# Reading a minibinder interface on an antibiotic biosynthesis monooxygenase

The surface this binder covers combines a helical face, neighbouring strands with hydrophobic side chains, and a loop carrying an acidic residue. It belongs to an antibiotic biosynthesis monooxygenase from Bacteroidota, and the 86-residue minibinder lays two helices across it.

Target sequence: MITVKVTYTVQPAFAQQNLENIRRFMKDFREMEGFQYAVYTSADGNTFTHISHHNDAAVQQRVLAVPSFLAFQQQRDASGLTGEPQIEVLHLADAVRPII

Starting binder: HQQQEEEEEEIEQLQEEFVVLMIMIQQAMFRIFRALMKEAGGDPEKRKKIMKAHQKLRRRLQKAGQEIMEKFERALRRIRRRHHHQ

Backbone model:
């Protein structure tokens, strides 16, 4: 299982557009299998954390290649970010239930 | 059993290494993109060209990553099926 955490902050004026772009790619992700994908926001709504769990690297690369997800990334990177996104590969230490 | 478990762990480790390399490439592309956008300043034609080039490269990178991993997974499944049928 491959787990990736991405954290980034957007300008407040972009936060709502970022959420709309997320809803669009989440719609496409719901048609796919072999991963879990969750998006969290900070209390002010401007910092986003994406946590994803993939069965393997093939699933992870397929998720990243989805056109609506690539469009989200392009808009965020061009217009919204206050700094560089922080990306970590995580290893599952424990879970109450199977993640996938 | 023990040799098969070691081979599976090695494959999983190599897959993670591939994902990490793809992340490093994406981060490098982001930094280059931001530097080019800063150099372009407010010039709308330069900014449009830089954004279009970056989007195209991002699409190509992720499509290649998808194709590489899908071909690898198909080959691995075929090898595993042959071992079961022999």
């Amino acid at each position: 299982m491959i787990t990736v955490k991405v954290t980034y902050t957007v300008q407040p004026a972009f936060a709502q557009q970022n959420l709309e772009n997320i809803r669009r790619f989440m719609k496409d992700f719901r048609e796919m299998e072999g991963f879990q994908y969750a998006v969290y926001t900070s209390a002010d709504g401007n910092t986003f954390t994406h946590i994803s769990h993939h069965n393997d690297a093939a699933v992870q690369q397929r998720v990243l290649a989805v056109p609506s997800f690539l469009a989200f990334q392009q808009q965020r990177d061009a217009s919204g970010l206050t700094g560089e996104p922080q990306i970590e590969v995580l290893h599952l230490a424990d879970a109450v239930r199977p993640i996938i | 059993h023990q040799q098969q478990e070691e081979e599976e762990e090695e494959i999983e480790q190599l897959q993670e290494e591939f994902v990490v390399l793809m992340i490093m490439i994406q981060q490098a592309m982001f930094r280059i993109f931001r530097a080019l956008m800063k150099e372009a300043g407010g010039d709308p034609e330069k900014r449009k060209k830089i954004m279009k080039a970056h989007q195209k490269l991002r699409r190509r990178l992720q499509k290649a990553g998808q194709e590489i991993m899908e071909k690898f997974e198909r080959a691995l499944r075929r090898i595993r099926r042959r071992h079961h049928h022999q």

Every structure and outcome here is a computed prediction, untested by experiment. Each variant is made from the running best and compared with it, and mutated positions always belong to the binder.

## 1. Position 58

Q: In helix 2, R58 rests against target L70 and Q73 and forms a salt bridge with D77. What follows from R to Y at position 58?

A: The modelled interaction gets weaker. Tyrosine still touches target L70 and Q73 and hydrogen-bonds to the latter, but the salt bridge is gone. A neutral ring probably cannot replace that charge pairing.

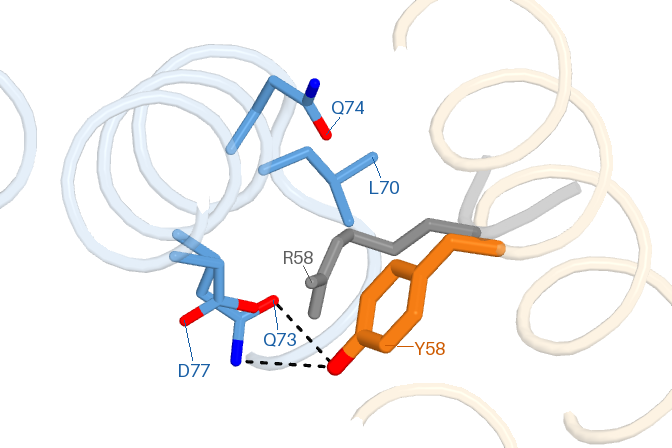
R to Y at position 58 beside target L70, Q73, Q74 and D77, with the old side chain gray, the new one orange and target residues blue. Only one of the repeated predictions is pictured each time, with dashes for its possible hydrogen bonds; the description keeps to bonds found in a majority of the models.

## 2. Position 63

Q: K63, in helix 2, has no lasting contact with the target. Does K to D at position 63 matter?

A: It is predicted to be neutral. Aspartate also stays clear of the target, which likely explains why reversing the charge is tolerated.

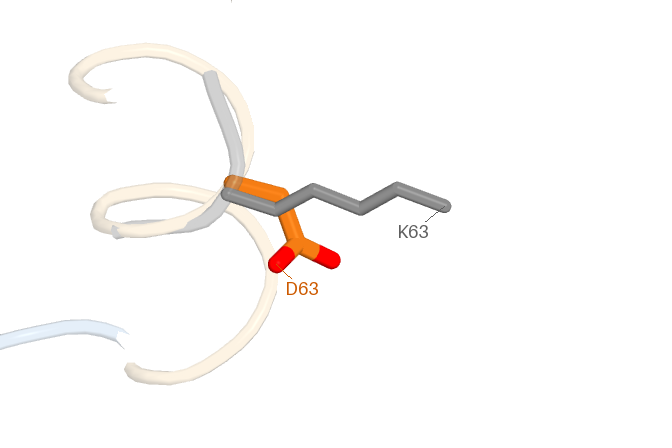
K to D at position 63, with no target residue near enough to draw.

## 3. Position 19

Q: V19, in helix 1, nestles among target I2, A57 and Q60. How does V to L at position 19 fare?

A: It brings a large predicted loss. Leucine meets target V89 instead, while binder Q15, F18 and M22 lose packing against the target helix. The longer side chain seems to fit poorly and shift its neighbours.

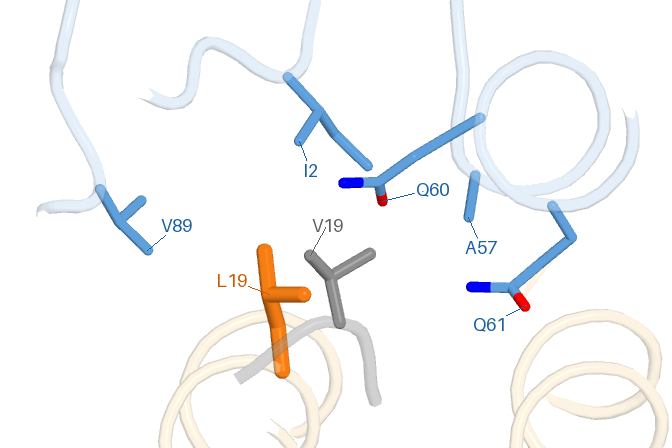
V to L at position 19, with target I2, A57, Q60, Q61 and V89.

## 4. Positions 23, 30 and 58

Q: I23 touches target I87, F30 lies against target D77, L81, E84 and P85, and R58 pairs with target D77. What about I to V at position 23, F to Y at position 30 and R to S at position 58?

A: The variant ranks far lower. Valine and tyrosine keep their predecessors' partners, whereas serine loses hold of the target. The missing salt bridge is a plausible cause, though the mutations cannot be separated.

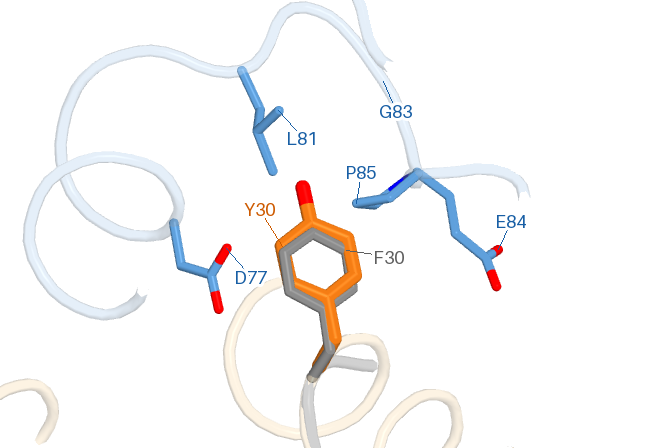
F to Y at position 30, with target D77, L81, G83, E84 and P85.

## 5. Position 66

Q: Q66, in helix 2, leans on target R62 and A65. What does Q to F at position 66 do?

A: Predicted affinity is about the same. The ring touches only target R62, so its added hydrophobic surface apparently finds little use.

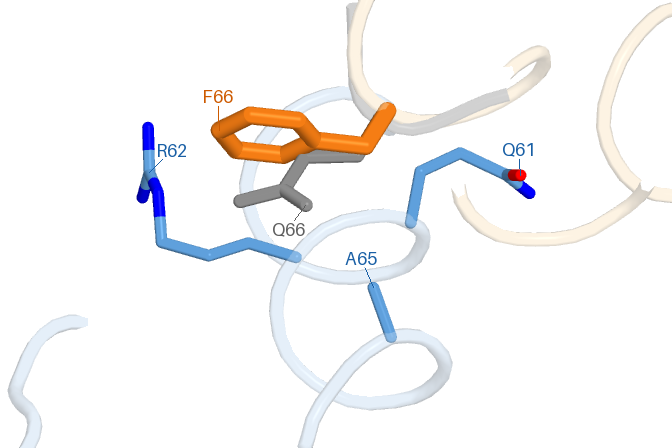
Q to F at position 66, with target Q61, R62 and A65.

## 6. Position 16

Q: E16, in helix 1, touches target V89 and hydrogen-bonds to H91. What happens with E to Q at position 16?

A: The ranking hardly moves. Glutamine turns to target I2, binder V20 settles against target V89, and binder E12 bonds to the backbone of target M1. These contacts may offset the lost hydrogen bond.

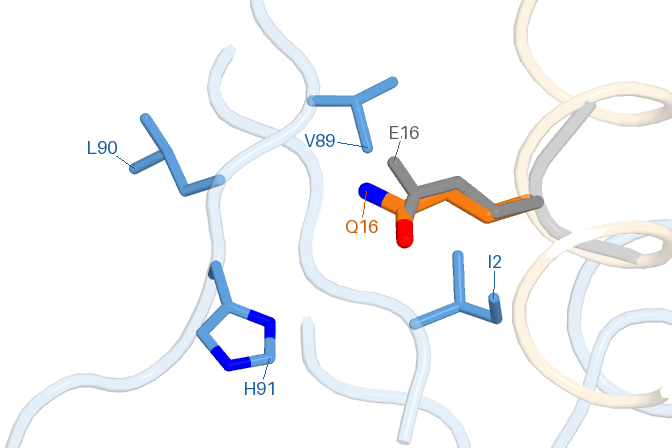
E to Q at position 16, with target I2, V89, L90 and H91.

## 7. Positions 16, 27 and 33

Q: Along helix 1, E16 bonds to target H91, Q27 touches target I87, and F33 covers target D77 and A78. What comes of E to I at position 16, Q to H at position 27 and F to L at position 33?

A: Together they are expected to reduce affinity sharply. Isoleucine moves to target I2, histidine bonds to E84, and leucine keeps D77 but misses A78. Thinner coverage there may contribute, but no mutation is isolated.

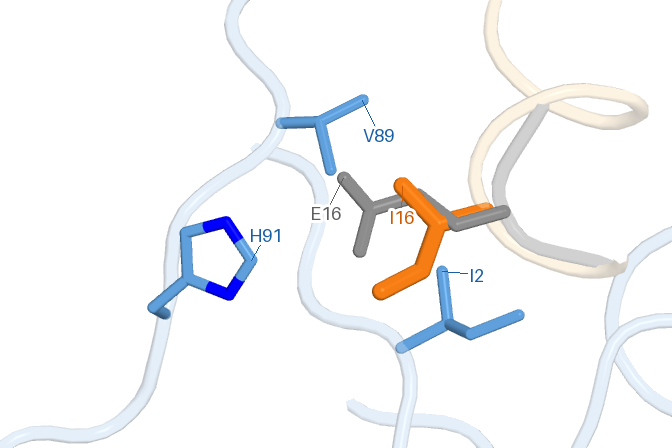
E to I at position 16, with target I2, V89 and H91.

## 8. Positions 62, 63 and 65

Q: Q62 sits against target L64, A65 and L70, K63 stands clear, and G65 grazes target Q61. How does the binder take Q to F at position 62, K to W at position 63 and G to L at position 65?

A: The combination is predicted to be deleterious. Phenylalanine retains only target L64, the other new residues find no stable partner, and binder R58 loses its salt bridge. The combined bulk may displace helix 2.

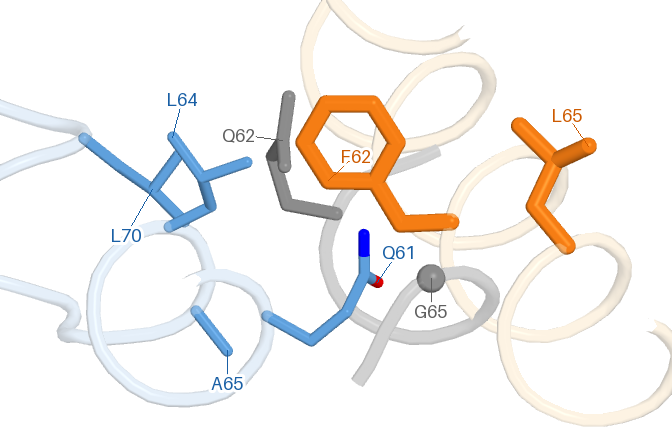
Q to F at position 62 and G to L at position 65, with target Q61, L64, A65 and L70.

## 9. Position 69

Q: M69, in helix 2, lies over target A57, A58 and Q61. What is the effect of M to K at position 69?

A: The predicted loss is large, and the binder can no longer be placed reliably. There are no trustworthy contacts to read, although a charge pressed against alanines could be costly to bury.

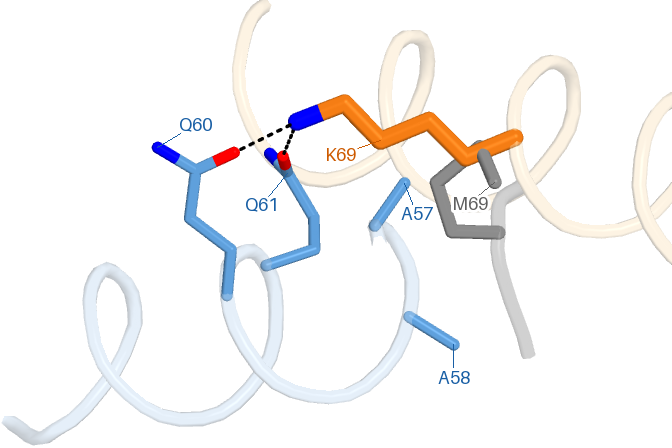
M to K at position 69, with target A57, A58, Q60 and Q61.

## 10. Position 55

Q: Q55, in helix 2, meets target Q74. Where does Q to L at position 55 lead?

A: The modelled interaction gets much weaker. Leucine still touches target Q74, while binder R58 ends up near the similarly charged target R76. A polar neighbour may suit Q74 better, but the contacts hardly explain so large a drop.

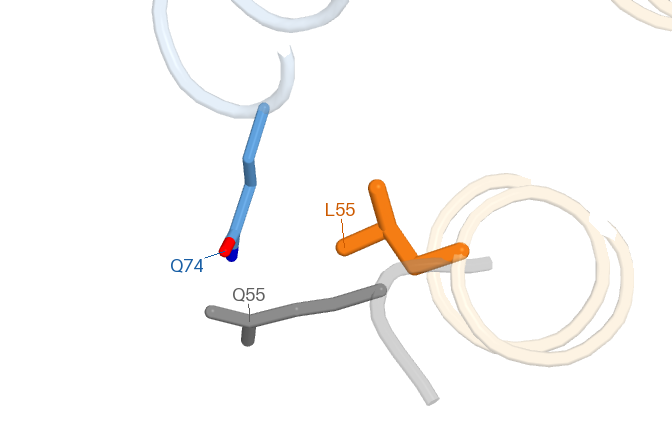
Q to L at position 55, with target Q74.

## 11. Positions 26, 51 and 70

Q: Q26 brushes target L64 and Q73, and E70 brushes target R62. M51 touches target A78 and bonds through its backbone to Q74. What about Q to A at position 26, M to W at position 51 and E to N at position 70?

A: This variant ranks far lower, and its position on the target is uncertain. Tryptophan could crowd the site, but that is a guess with three mutations and no dependable structure.

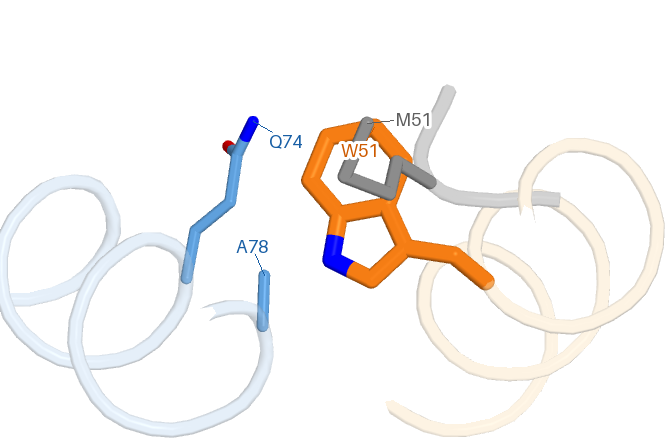
M to W at position 51, with target Q74 and A78.

## 12. Position 18

Q: F18, in helix 1, rests on target Q61. How does F to W at position 18 turn out?

A: It is predicted to be strongly deleterious. Tryptophan makes no consistent contact, and binder V19 loses target I2 and A57. The larger ring appears to unseat this end of the helix.

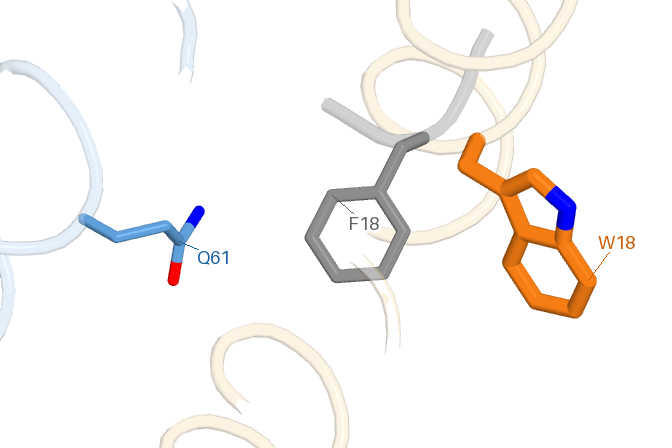
F to W at position 18, with target Q61.

## 13. Position 31

Q: R31, in helix 1, forms a salt bridge with target E84. What follows from R to W at position 31?

A: The mutation is expected to reduce affinity. Tryptophan touches and hydrogen-bonds to target E84, but binder E16 and F18 lose packing. As at position 58, an acidic partner seems to prefer a positive charge.

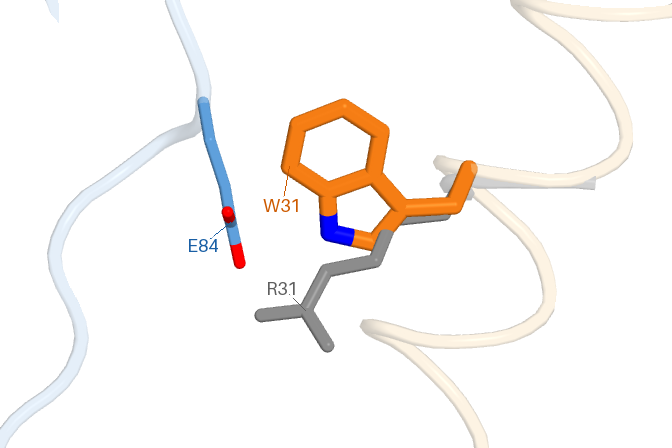
R to W at position 31, with target E84.

## 14. Positions 22, 51 and 65

Q: M22 touches target Q61, G65 skims it, and M51 meets target Q74 and A78. What results from M to H at position 22, M to E at position 51 and G to Q at position 65?

A: The result is a predicted loss. Histidine shifts to target L64, the other positions keep their partners, and binder V19 loses target A57. Disturbed packing along helix 1 is one possible reason, with no single mutation to blame.

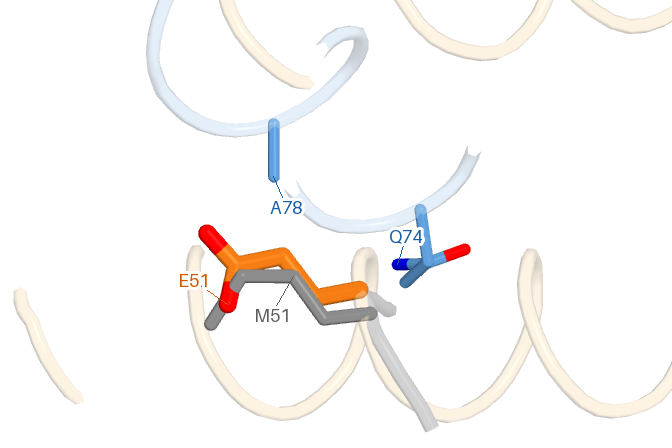
M to E at position 51, with target Q74 and A78.

## 15. Position 20

Q: V20, in helix 1, only just reaches target V89. What does V to R at position 20 do?

A: The modelled interaction gets stronger, and this variant replaces the starting design as the running best. Arginine lies against target V89 with no salt bridge, so the gain probably comes from the reach of its long aliphatic stem.

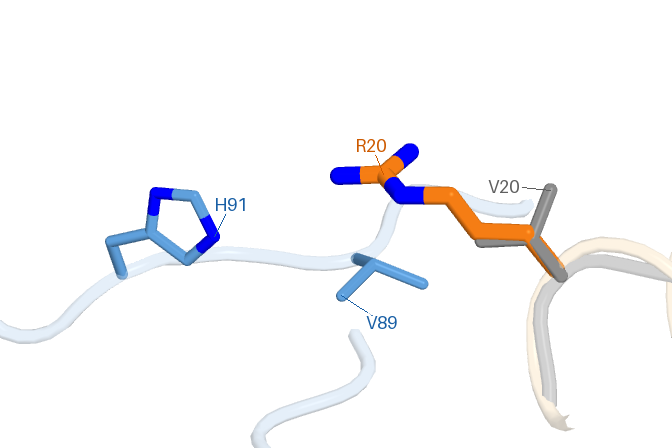
V to R at position 20, with target V89 and H91.

## 16. Positions 19, 23 and 26

Q: V19 sits among target I2, A57 and Q60, I23 touches target I87, and Q26 grazes target L64. With R20 in place, what about V to A at position 19, I to A at position 23 and Q to H at position 26?

A: Predicted affinity falls steeply. A19 touches only target V89, A23 still meets target I87, and H26 has no stable partner. The alanines may leave the hydrophobic patch underfilled, although their separate effects are unknown.

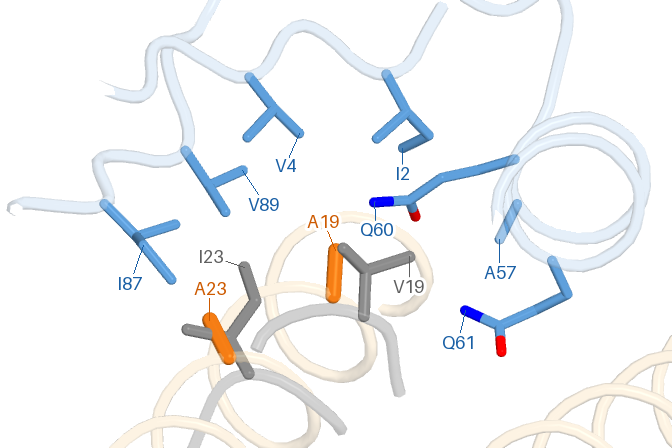
V to A at position 19 and I to A at position 23, with target I2, V4, A57, Q60, Q61, I87 and V89.

## 17. Positions 30, 62 and 69

Q: F30 covers target D77, L81, E84 and P85; Q62 meets target L64, A65 and L70; M69 covers target A57, A58 and Q61. What comes of F to L at position 30, Q to A at position 62 and M to G at position 69?

A: A predicted gain makes this the running best, carrying all three mutations alongside R20. L30 gives up target E84, A62 gives up target L64, and G69 merely skims target A58. Binder Q27 now hydrogen-bonds to target E84 and the P85 backbone, and binder F18 reaches target A57. Smaller side chains may let the helices settle, but the credit belongs to the set.

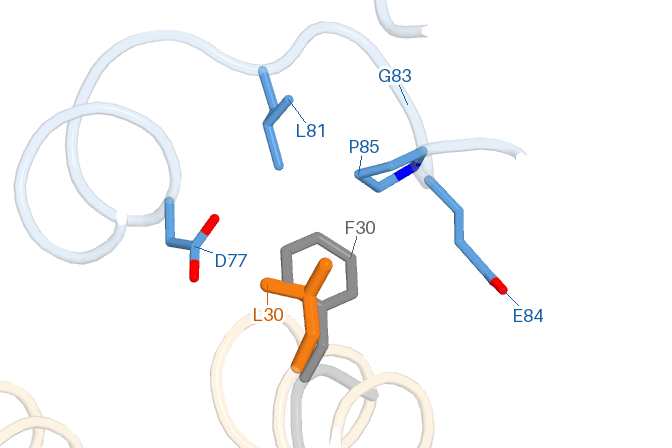
F to L at position 30, with target D77, L81, G83, E84 and P85.

## 18. Position 27

Q: Q27 now touches target I87 and bonds to target E84 and the P85 backbone. What happens with Q to M at position 27?

A: The mutation is predicted to be neutral, so the running best stands. Methionine lies against target E84 and I87 without hydrogen bonds, suggesting that packing can substitute for them.

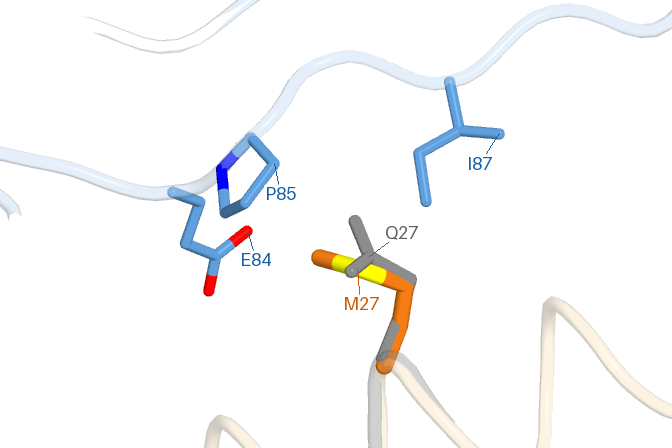
Q to M at position 27, with target E84, P85 and I87.

## What this target wants

The best design overall is variant 17, which differs from the start by R20, L30, A62 and G69. It ranks higher than the start, and its interface is modelled with confidence.

Final binder: HQQQEEEEEEIEQLQEEFVRLMIMIQQAMLRIFRALMKEAGGDPEKRKKIMKAHQKLRRRLAKAGQEIGEKFERALRRIRRRHHHQ

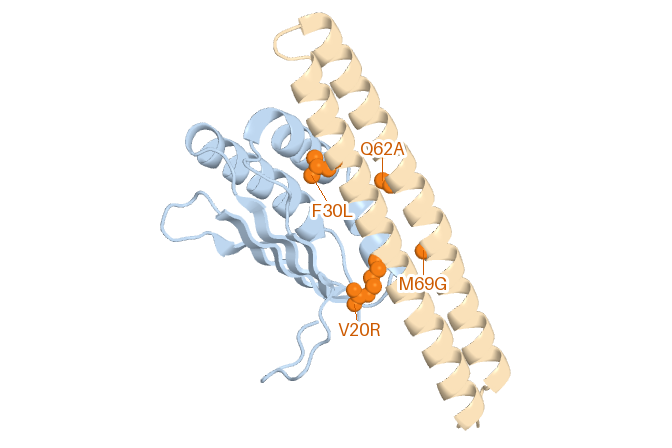
The whole final complex, with the target pale blue, the binder pale orange and side chains that differ from the start as orange spheres.

The predictions favor closely fitted hydrophobic residues on binder helix 1: phenylalanine at 18 against target Q61, and valine at 19 among target I2, A57 and Q60. Binder M22, I23 and F33 extend this face, though they are changed only in combinations. A long arginine at 20 reaches target V89.

They also favor positive charge opposite the target's acids, with binder R31 facing E84 and binder R58 facing D77, and glutamine over leucine at 55 beside target Q74. Smaller residues at binder positions 30, 62 and 69 do well as a group, while 16, 27, 63 and 66 each tolerate the single mutation tried.

The changes to avoid, by these predictions, are larger side chains at 18 or 19, aromatic rings in place of the salt-bridging arginines, lysine at 69, and combined bulk at 62, 63 and 65.